# Side-chain swaps in a minibinder against a DUF3489 domain-containing protein

The target is a DUF3489 domain-containing protein from Hyphomicrobiales, and the sequence used here may represent only one of its domains.

Target sequence: MGKKPTKPTKPRIVRRSAPRAAKKVPALQSKTTKQDQVLALLRRQDGASIDEIVAATDWQPHSARGFLSGAVKKRLGIDVISEKGEDGIRRYHVAALKS

Starting minibinder, 79 residues: SEELKREVVSEIYERSYDIFEEYARMPPSGEAFAYFFERLNRIANRVFDKYADRIKDEDDFEDIWRRVLERFDRELARR

Folding the sequences together gives this model.
Amino acid sequence: MGKKPTKPTKPRIVRRSAPRAAKKVPALQSKTTKQDQVLALLRRQDGASIDEIVAATDWQPHSARGFLSGAVKKRLGIDVISEKGEDGIRRYHVAALKS
Amino acid sequence: SEELKREVVSEIYERSYDIFEEYARMPPSGEAFAYFFERLNRIANRVFDKYADRIKDEDDFEDIWRRVLERFDRELARR
């Protein structure tokens, strides 16, 4: 290695500006949008059913379905997939981005 | 019917154009879209109530939503 590594060569991560304040999402939570709530549900291991999304947002079922099919991929760049579980309930979740 | 769905899509689009214009002028963000969607949703539901006796199928409501959002997406891309 080039430099004199008397100190740990890498731990010296020079974080530029975005201090801890940007990492924490207090403003987002204090005005948490229904969009944010849906995305959080979709990222769960088991995802979310339409009923769960409706309960979190107070949207009508068709609004939730429209958001998932029309807005999430195009506006937010997030692939959403759905699968019908063994209980017969369709659940939506964030797809693996790619390999 | 297909003709009826097109009518509903057009009405929602027309009633929502002013809030879309506000959204189109905002810096792109998830918060801006969320604000736009909440207002769009209120307008869409009022229009759906107007057509409730003629459109009852959830698949039709979802299709209308998809078309409305796609139409706004095309308009936004034109800008």

The site on the target is largely helical. It combines the aromatic W59 and F67, the small G66, G70 and A71, polar residues such as Q35, H62 and S63, and the basic R65 and R75. The binder meets this surface with its second and third helices.

All structures and effects described here are computational predictions, with no binding measurements behind them. Each variant carries one swap in the binder and is compared with the template, meaning the best design up to that point.

## F48A

Applied to the template, F48A is predicted to disfavor binding. Binder F48, in helix 2, rests against target H62, whereas the alanine variant has no reliably modelled binding mode. A methyl group is probably too short to replace the ring beside the histidine. F48 is retained.

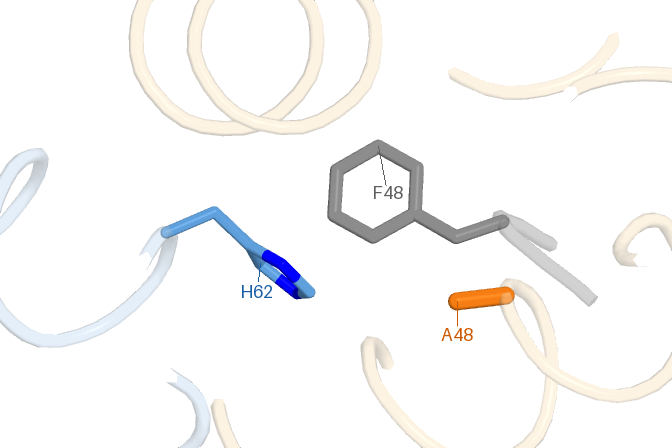
F48A beside target H62, with the old side chain in gray, the new one in orange and the target residue in blue. The close-ups each come from a single predicted structure, whose polar contacts are dashed; the text goes by what most predictions agree on, which may be fewer bonds.

## F37L

Predicted affinity following F37L turns out lower. In the template, this helix 2 phenylalanine lies against target W59 and F67; with leucine, the placement of the binder becomes uncertain. Leucine is also hydrophobic, which suggests that this aromatic patch needs the shape or reach of the ring as well. F37 stays.

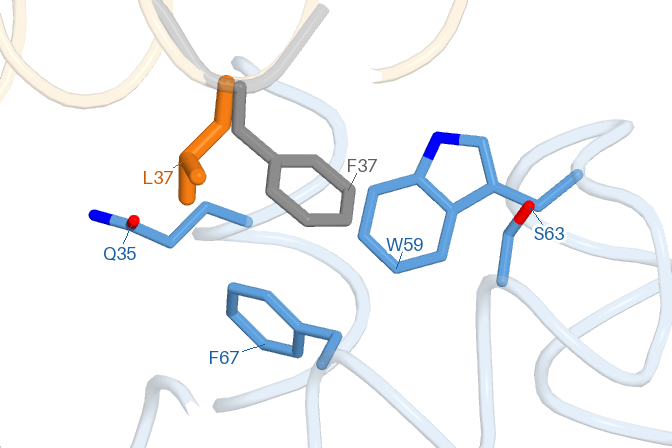
F37L, superimposed on the template's pose, with target Q35, W59, S63 and F67.

## W65N

Consider W65N, which is expected to hurt binding. From helix 3, binder W65 hydrogen-bonds to target H62 and covers target H62, S63 and G66. The variant yields no dependable complex. Asparagine can form hydrogen bonds, but it presumably cannot supply the broad face that an indole lays over the backbone around a glycine. The swap is discarded.

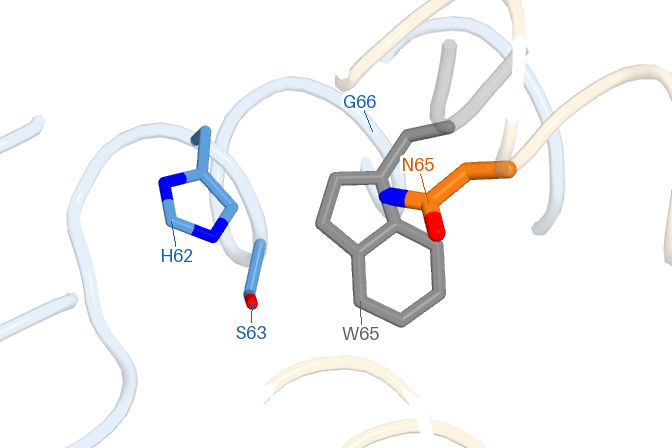
W65N with target H62, S63 and G66.

## E31A

Introduced into the template, E31A is roughly binding-neutral in the prediction. Neither glutamate nor alanine at this helix 2 position keeps a steady contact with the target, so shortening the side chain appears to cost the interface little. The template is unchanged.

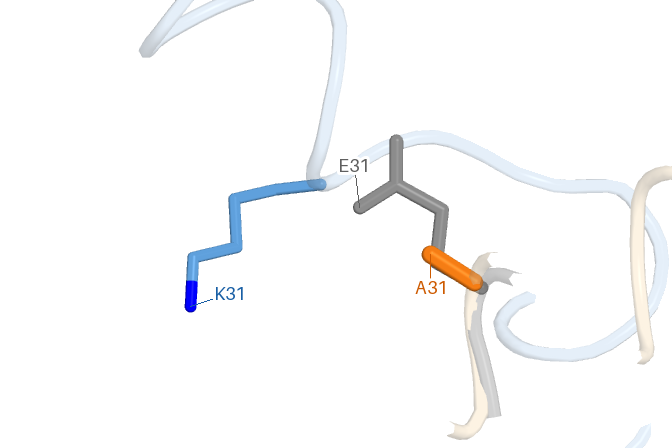
E31A with target K31.

## E31D

Computed affinity following E31D is essentially unchanged. Where the binder's glutamate has no consistent partner, the shorter aspartate places its negative charge near target D36. Like charges repel, but any penalty here seems too small to matter. E31 remains.

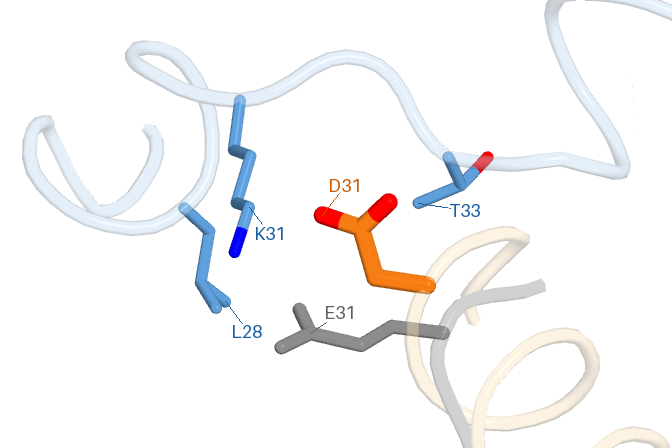
E31D with target L28, K31 and T33.

## E62Q

Turning to E62Q, the prediction is that it hurts binding. Binder E62, in helix 3, lies against target R65, and the glutamine variant cannot be placed with confidence. The swap removes a charge while nearly preserving size, so attraction to the arginine may matter even without a salt bridge in this template. The glutamate is kept.

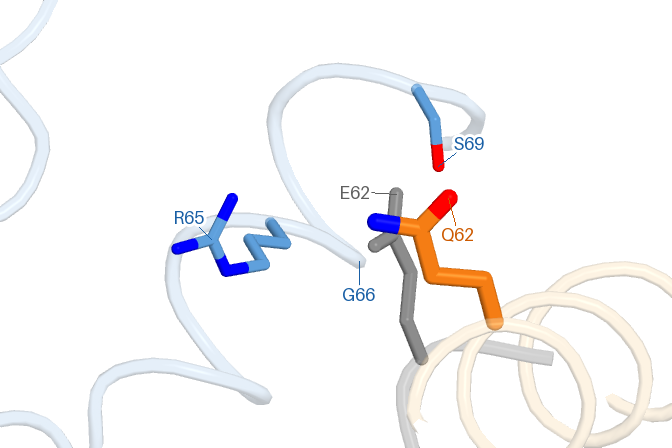
E62Q with target R65, G66 and S69.

## A34H

Applied to the template, A34H disfavors modelled binding. The binder's helix 2 alanine sits against target T33 and Q35, while histidine leaves the complex poorly defined. A plausible reading is that the chains approach too closely here to admit an imidazole ring. A34 stays.

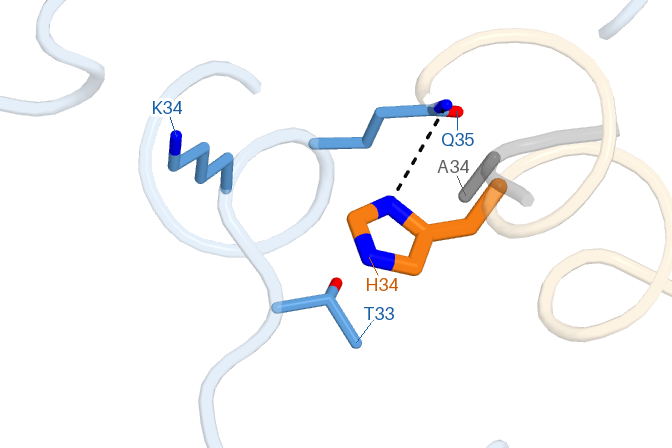
A34H with target T33, K34 and Q35.

## R66K

Predicted affinity following R66K turns out higher. Arginine at this helix 3 position only grazes target S69, whereas lysine settles against it. Both are positively charged, so the gain probably reflects fit, with the unbranched lysine more easily accommodated than a wide guanidinium group. R66K is carried forward into the template.

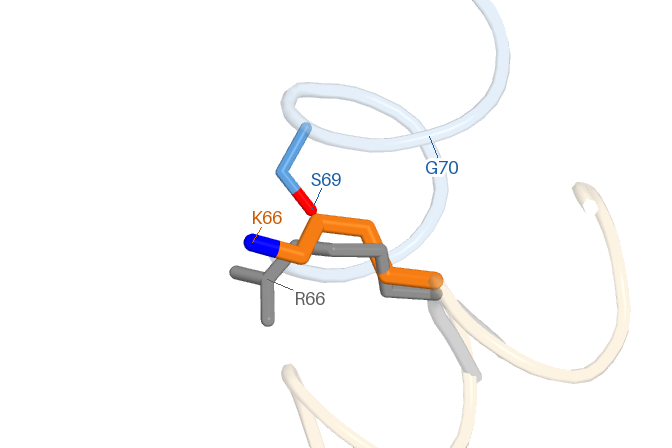
R66K with target S69 and G70.

## F37W

Consider F37W, which is predicted to hurt binding severely. The helix 2 phenylalanine contacts target W59 and F67, but no trustworthy arrangement emerges with tryptophan. Since leucine also fares worse, neither hydrophobicity nor aromaticity seems sufficient, and the patch appears matched to the dimensions of a phenyl ring. F37 is retained.

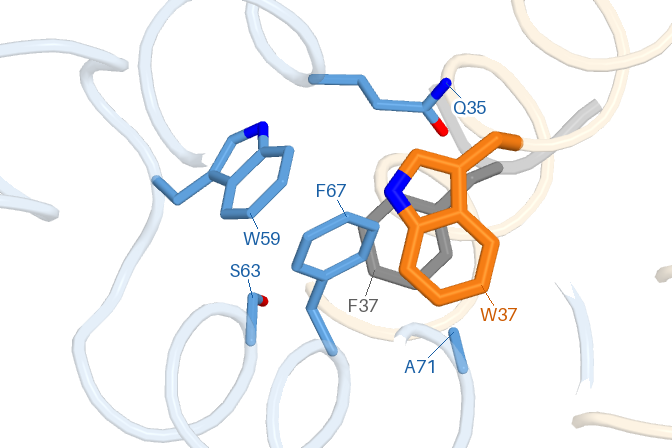
F37W, superimposed on the template's pose, with target Q35, W59, S63, F67 and A71.

## N45L

Made in the template, N45L strongly disfavors predicted binding. Binder N45, in helix 2, only brushes target Q60, H62 and S63, yet the leucine variant has no well-defined binding mode. Such light contacts do not by themselves explain so large a loss. These neighbors are all polar, however, and may suit an amide better than a similarly sized hydrocarbon that cannot hydrogen-bond. N45 stays.

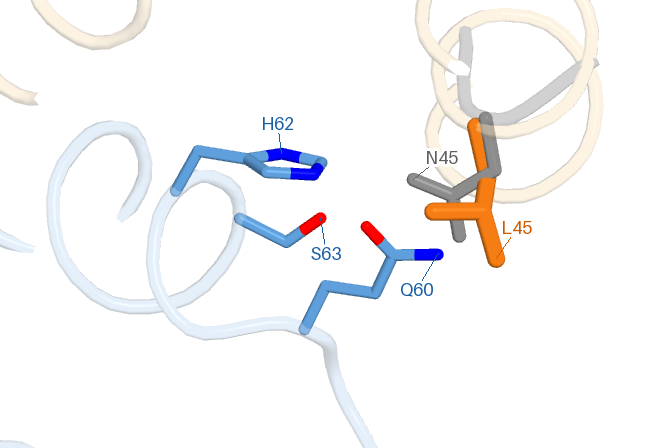
N45L, superimposed on the template's pose, with target Q60, H62 and S63.

## L76K

Modelled affinity following L76K is far lower. Binder L76, in helix 3, makes marginal contact with target R75, and with lysine the complex is no longer reliably predicted. The new positive charge may repel the arginine, or losing the leucine may disturb the binder's own packing. The swap is not adopted.

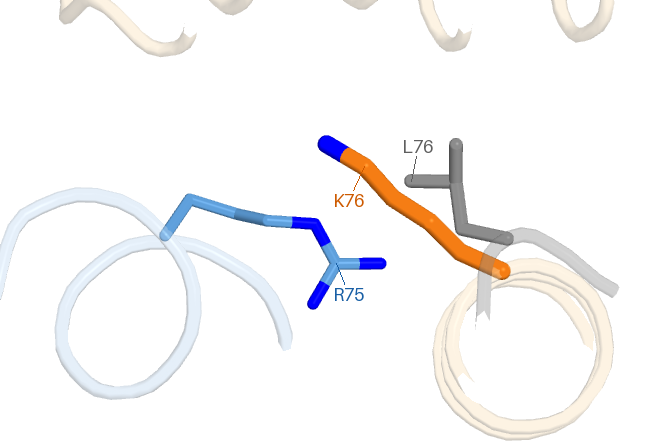
L76K with target R75.

## F33M

As for F33M, it is expected to hurt binding greatly. In the template, this helix 2 ring lies against target F67, A71 and R75; with methionine, the binder's position is uncertain. A rigid aromatic face can pack against both nonpolar groups and arginine, a role that a flexible chain apparently fills poorly here. F33 is kept.

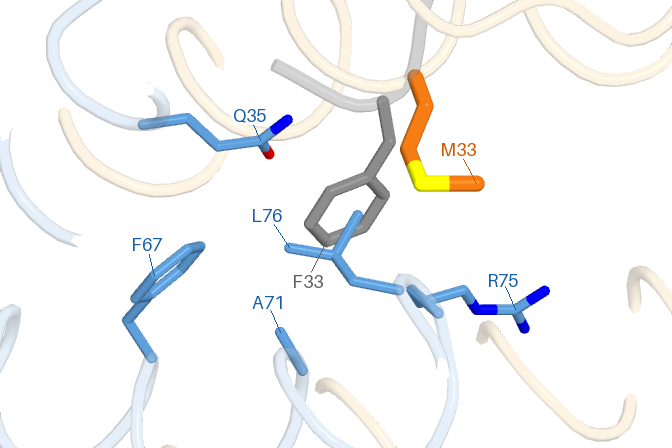
F33M, superimposed on the template's pose, with target Q35, F67, A71, R75 and L76.

## F61M

Applied to the template, F61M is predicted to favor binding strongly. Both side chains at this helix 3 position rest on target H62, so the contacts alone do not account for the gain. Methionine may adapt more readily to the space around a histidine that binder F48 and W65 also engage. The same exchange thus has opposite predicted effects at binder positions 33 and 61. F61M joins R66K in the template.

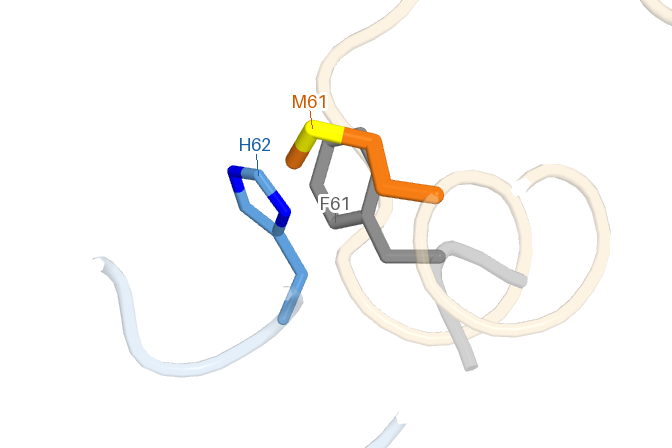
F61M with target H62.

## E58L

Computed affinity following E58L turns out higher. Binder E58, in helix 3, forms a salt bridge with target R65 in the starting design, but in the current template it only skims target P61, H62 and R65. Leucine packs against these same residues. Elsewhere, binder D59 and E62 gain salt bridges to target R65, while binder F33 loses its contact with target F67.

The benefit plausibly comes from exchanging an underused charge for nonpolar packing while neighboring acids pair with the arginine. E58L is carried forward.

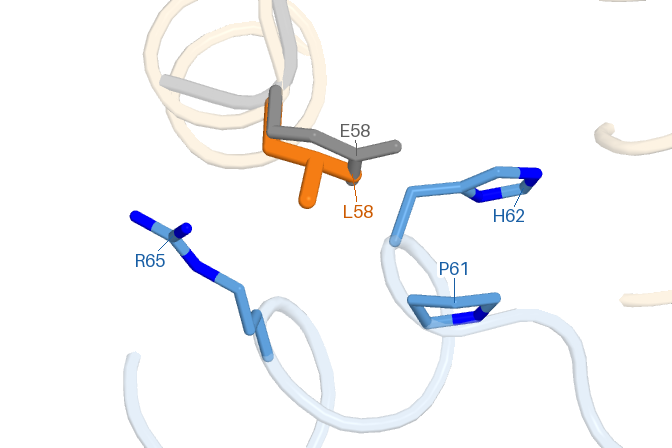
E58L, with the earlier binder superimposed on the new pose, beside target P61, H62 and R65.

## A34Y

Consider A34Y, which is predicted to hurt binding substantially. Tyrosine at this helix 2 position keeps the alanine's contacts with target T33 and Q35 and adds target K34, so a wider reach need not mean a better fit. Taken with A34H, the result suggests that bulky rings interfere with the close approach of the helix. A34 remains.

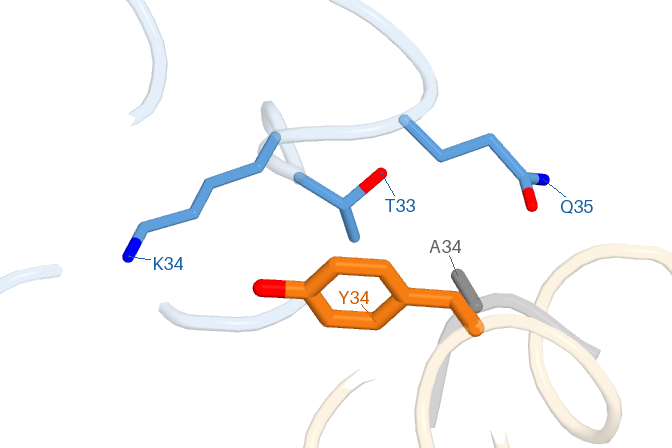
A34Y with target T33, K34 and Q35.

## R39L

Introduced into the template, R39L is computed to be about binding-neutral. Neither residue at this helix 2 position engages the target consistently. Binder F33 regains its contact with target F67, but without an evident overall benefit, and the template keeps R39.

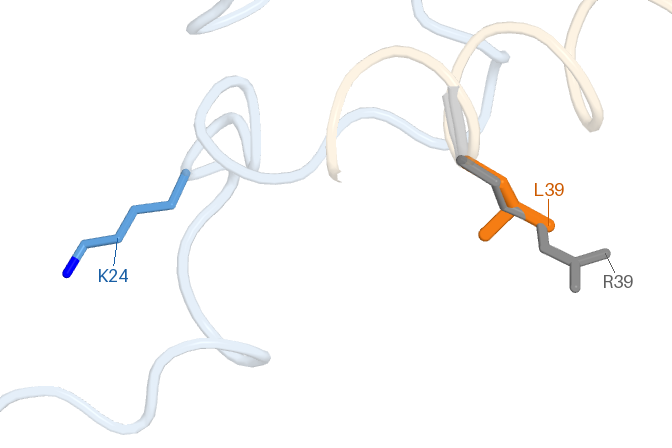
R39L with target K24.

## R66K+F61M+E58L

The best design overall is R66K+F61M+E58L. It is predicted to bind far better than the starting design, and its interface is modelled with confidence.

Final sequence: SEELKREVVSEIYERSYDIFEEYARMPPSGEAFAYFFERLNRIANRVFDKYADRIKDLDDMEDIWKRVLERFDRELARR

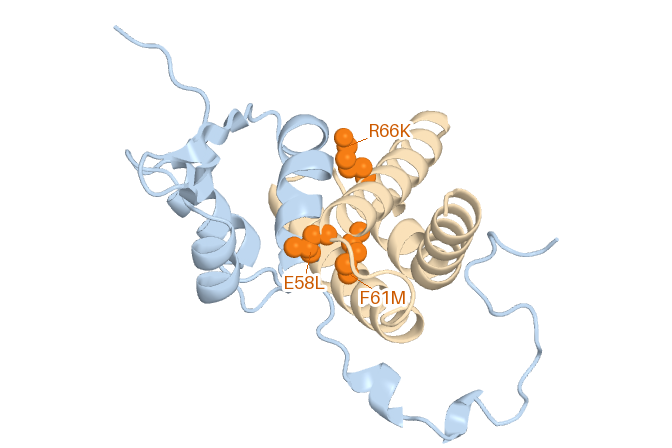
The whole final complex, with the target in pale blue, the binder in pale orange and the side chains of R66K+F61M+E58L as orange spheres.

On binder helix 2, the predictions favor phenylalanine at position 33, against target A71 and R75, and at position 37, against target W59 and F67. They also favor a small residue at position 34, where the helix passes target T33 and Q35 and the backbone of binder G30 hydrogen-bonds to that glutamine. Amides suit the polar stretch that follows: in the final model, binder N41 hydrogen-bonds to target S63, and binder N45 to target H62.

Around target H62, the favored binder residues are an aromatic F48, an aliphatic L58, a flexible M61 and W65, which both packs and hydrogen-bonds. Along helix 3, binder K66 and L69 lie against target S69 and G70, respectively. Acids complement the target's arginines, with binder D59 and E62 pairing with target R65, and binder D73 with target R75.

The swaps tried at binder positions 31 and 39 make little predicted difference. What the predictions advise against is shortening binder F48 or W65, replacing the phenyl rings at 33 or 37, adding bulk at 34, making 45 nonpolar, neutralizing 62, or exchanging the leucine at 76 for a positive charge near target R75.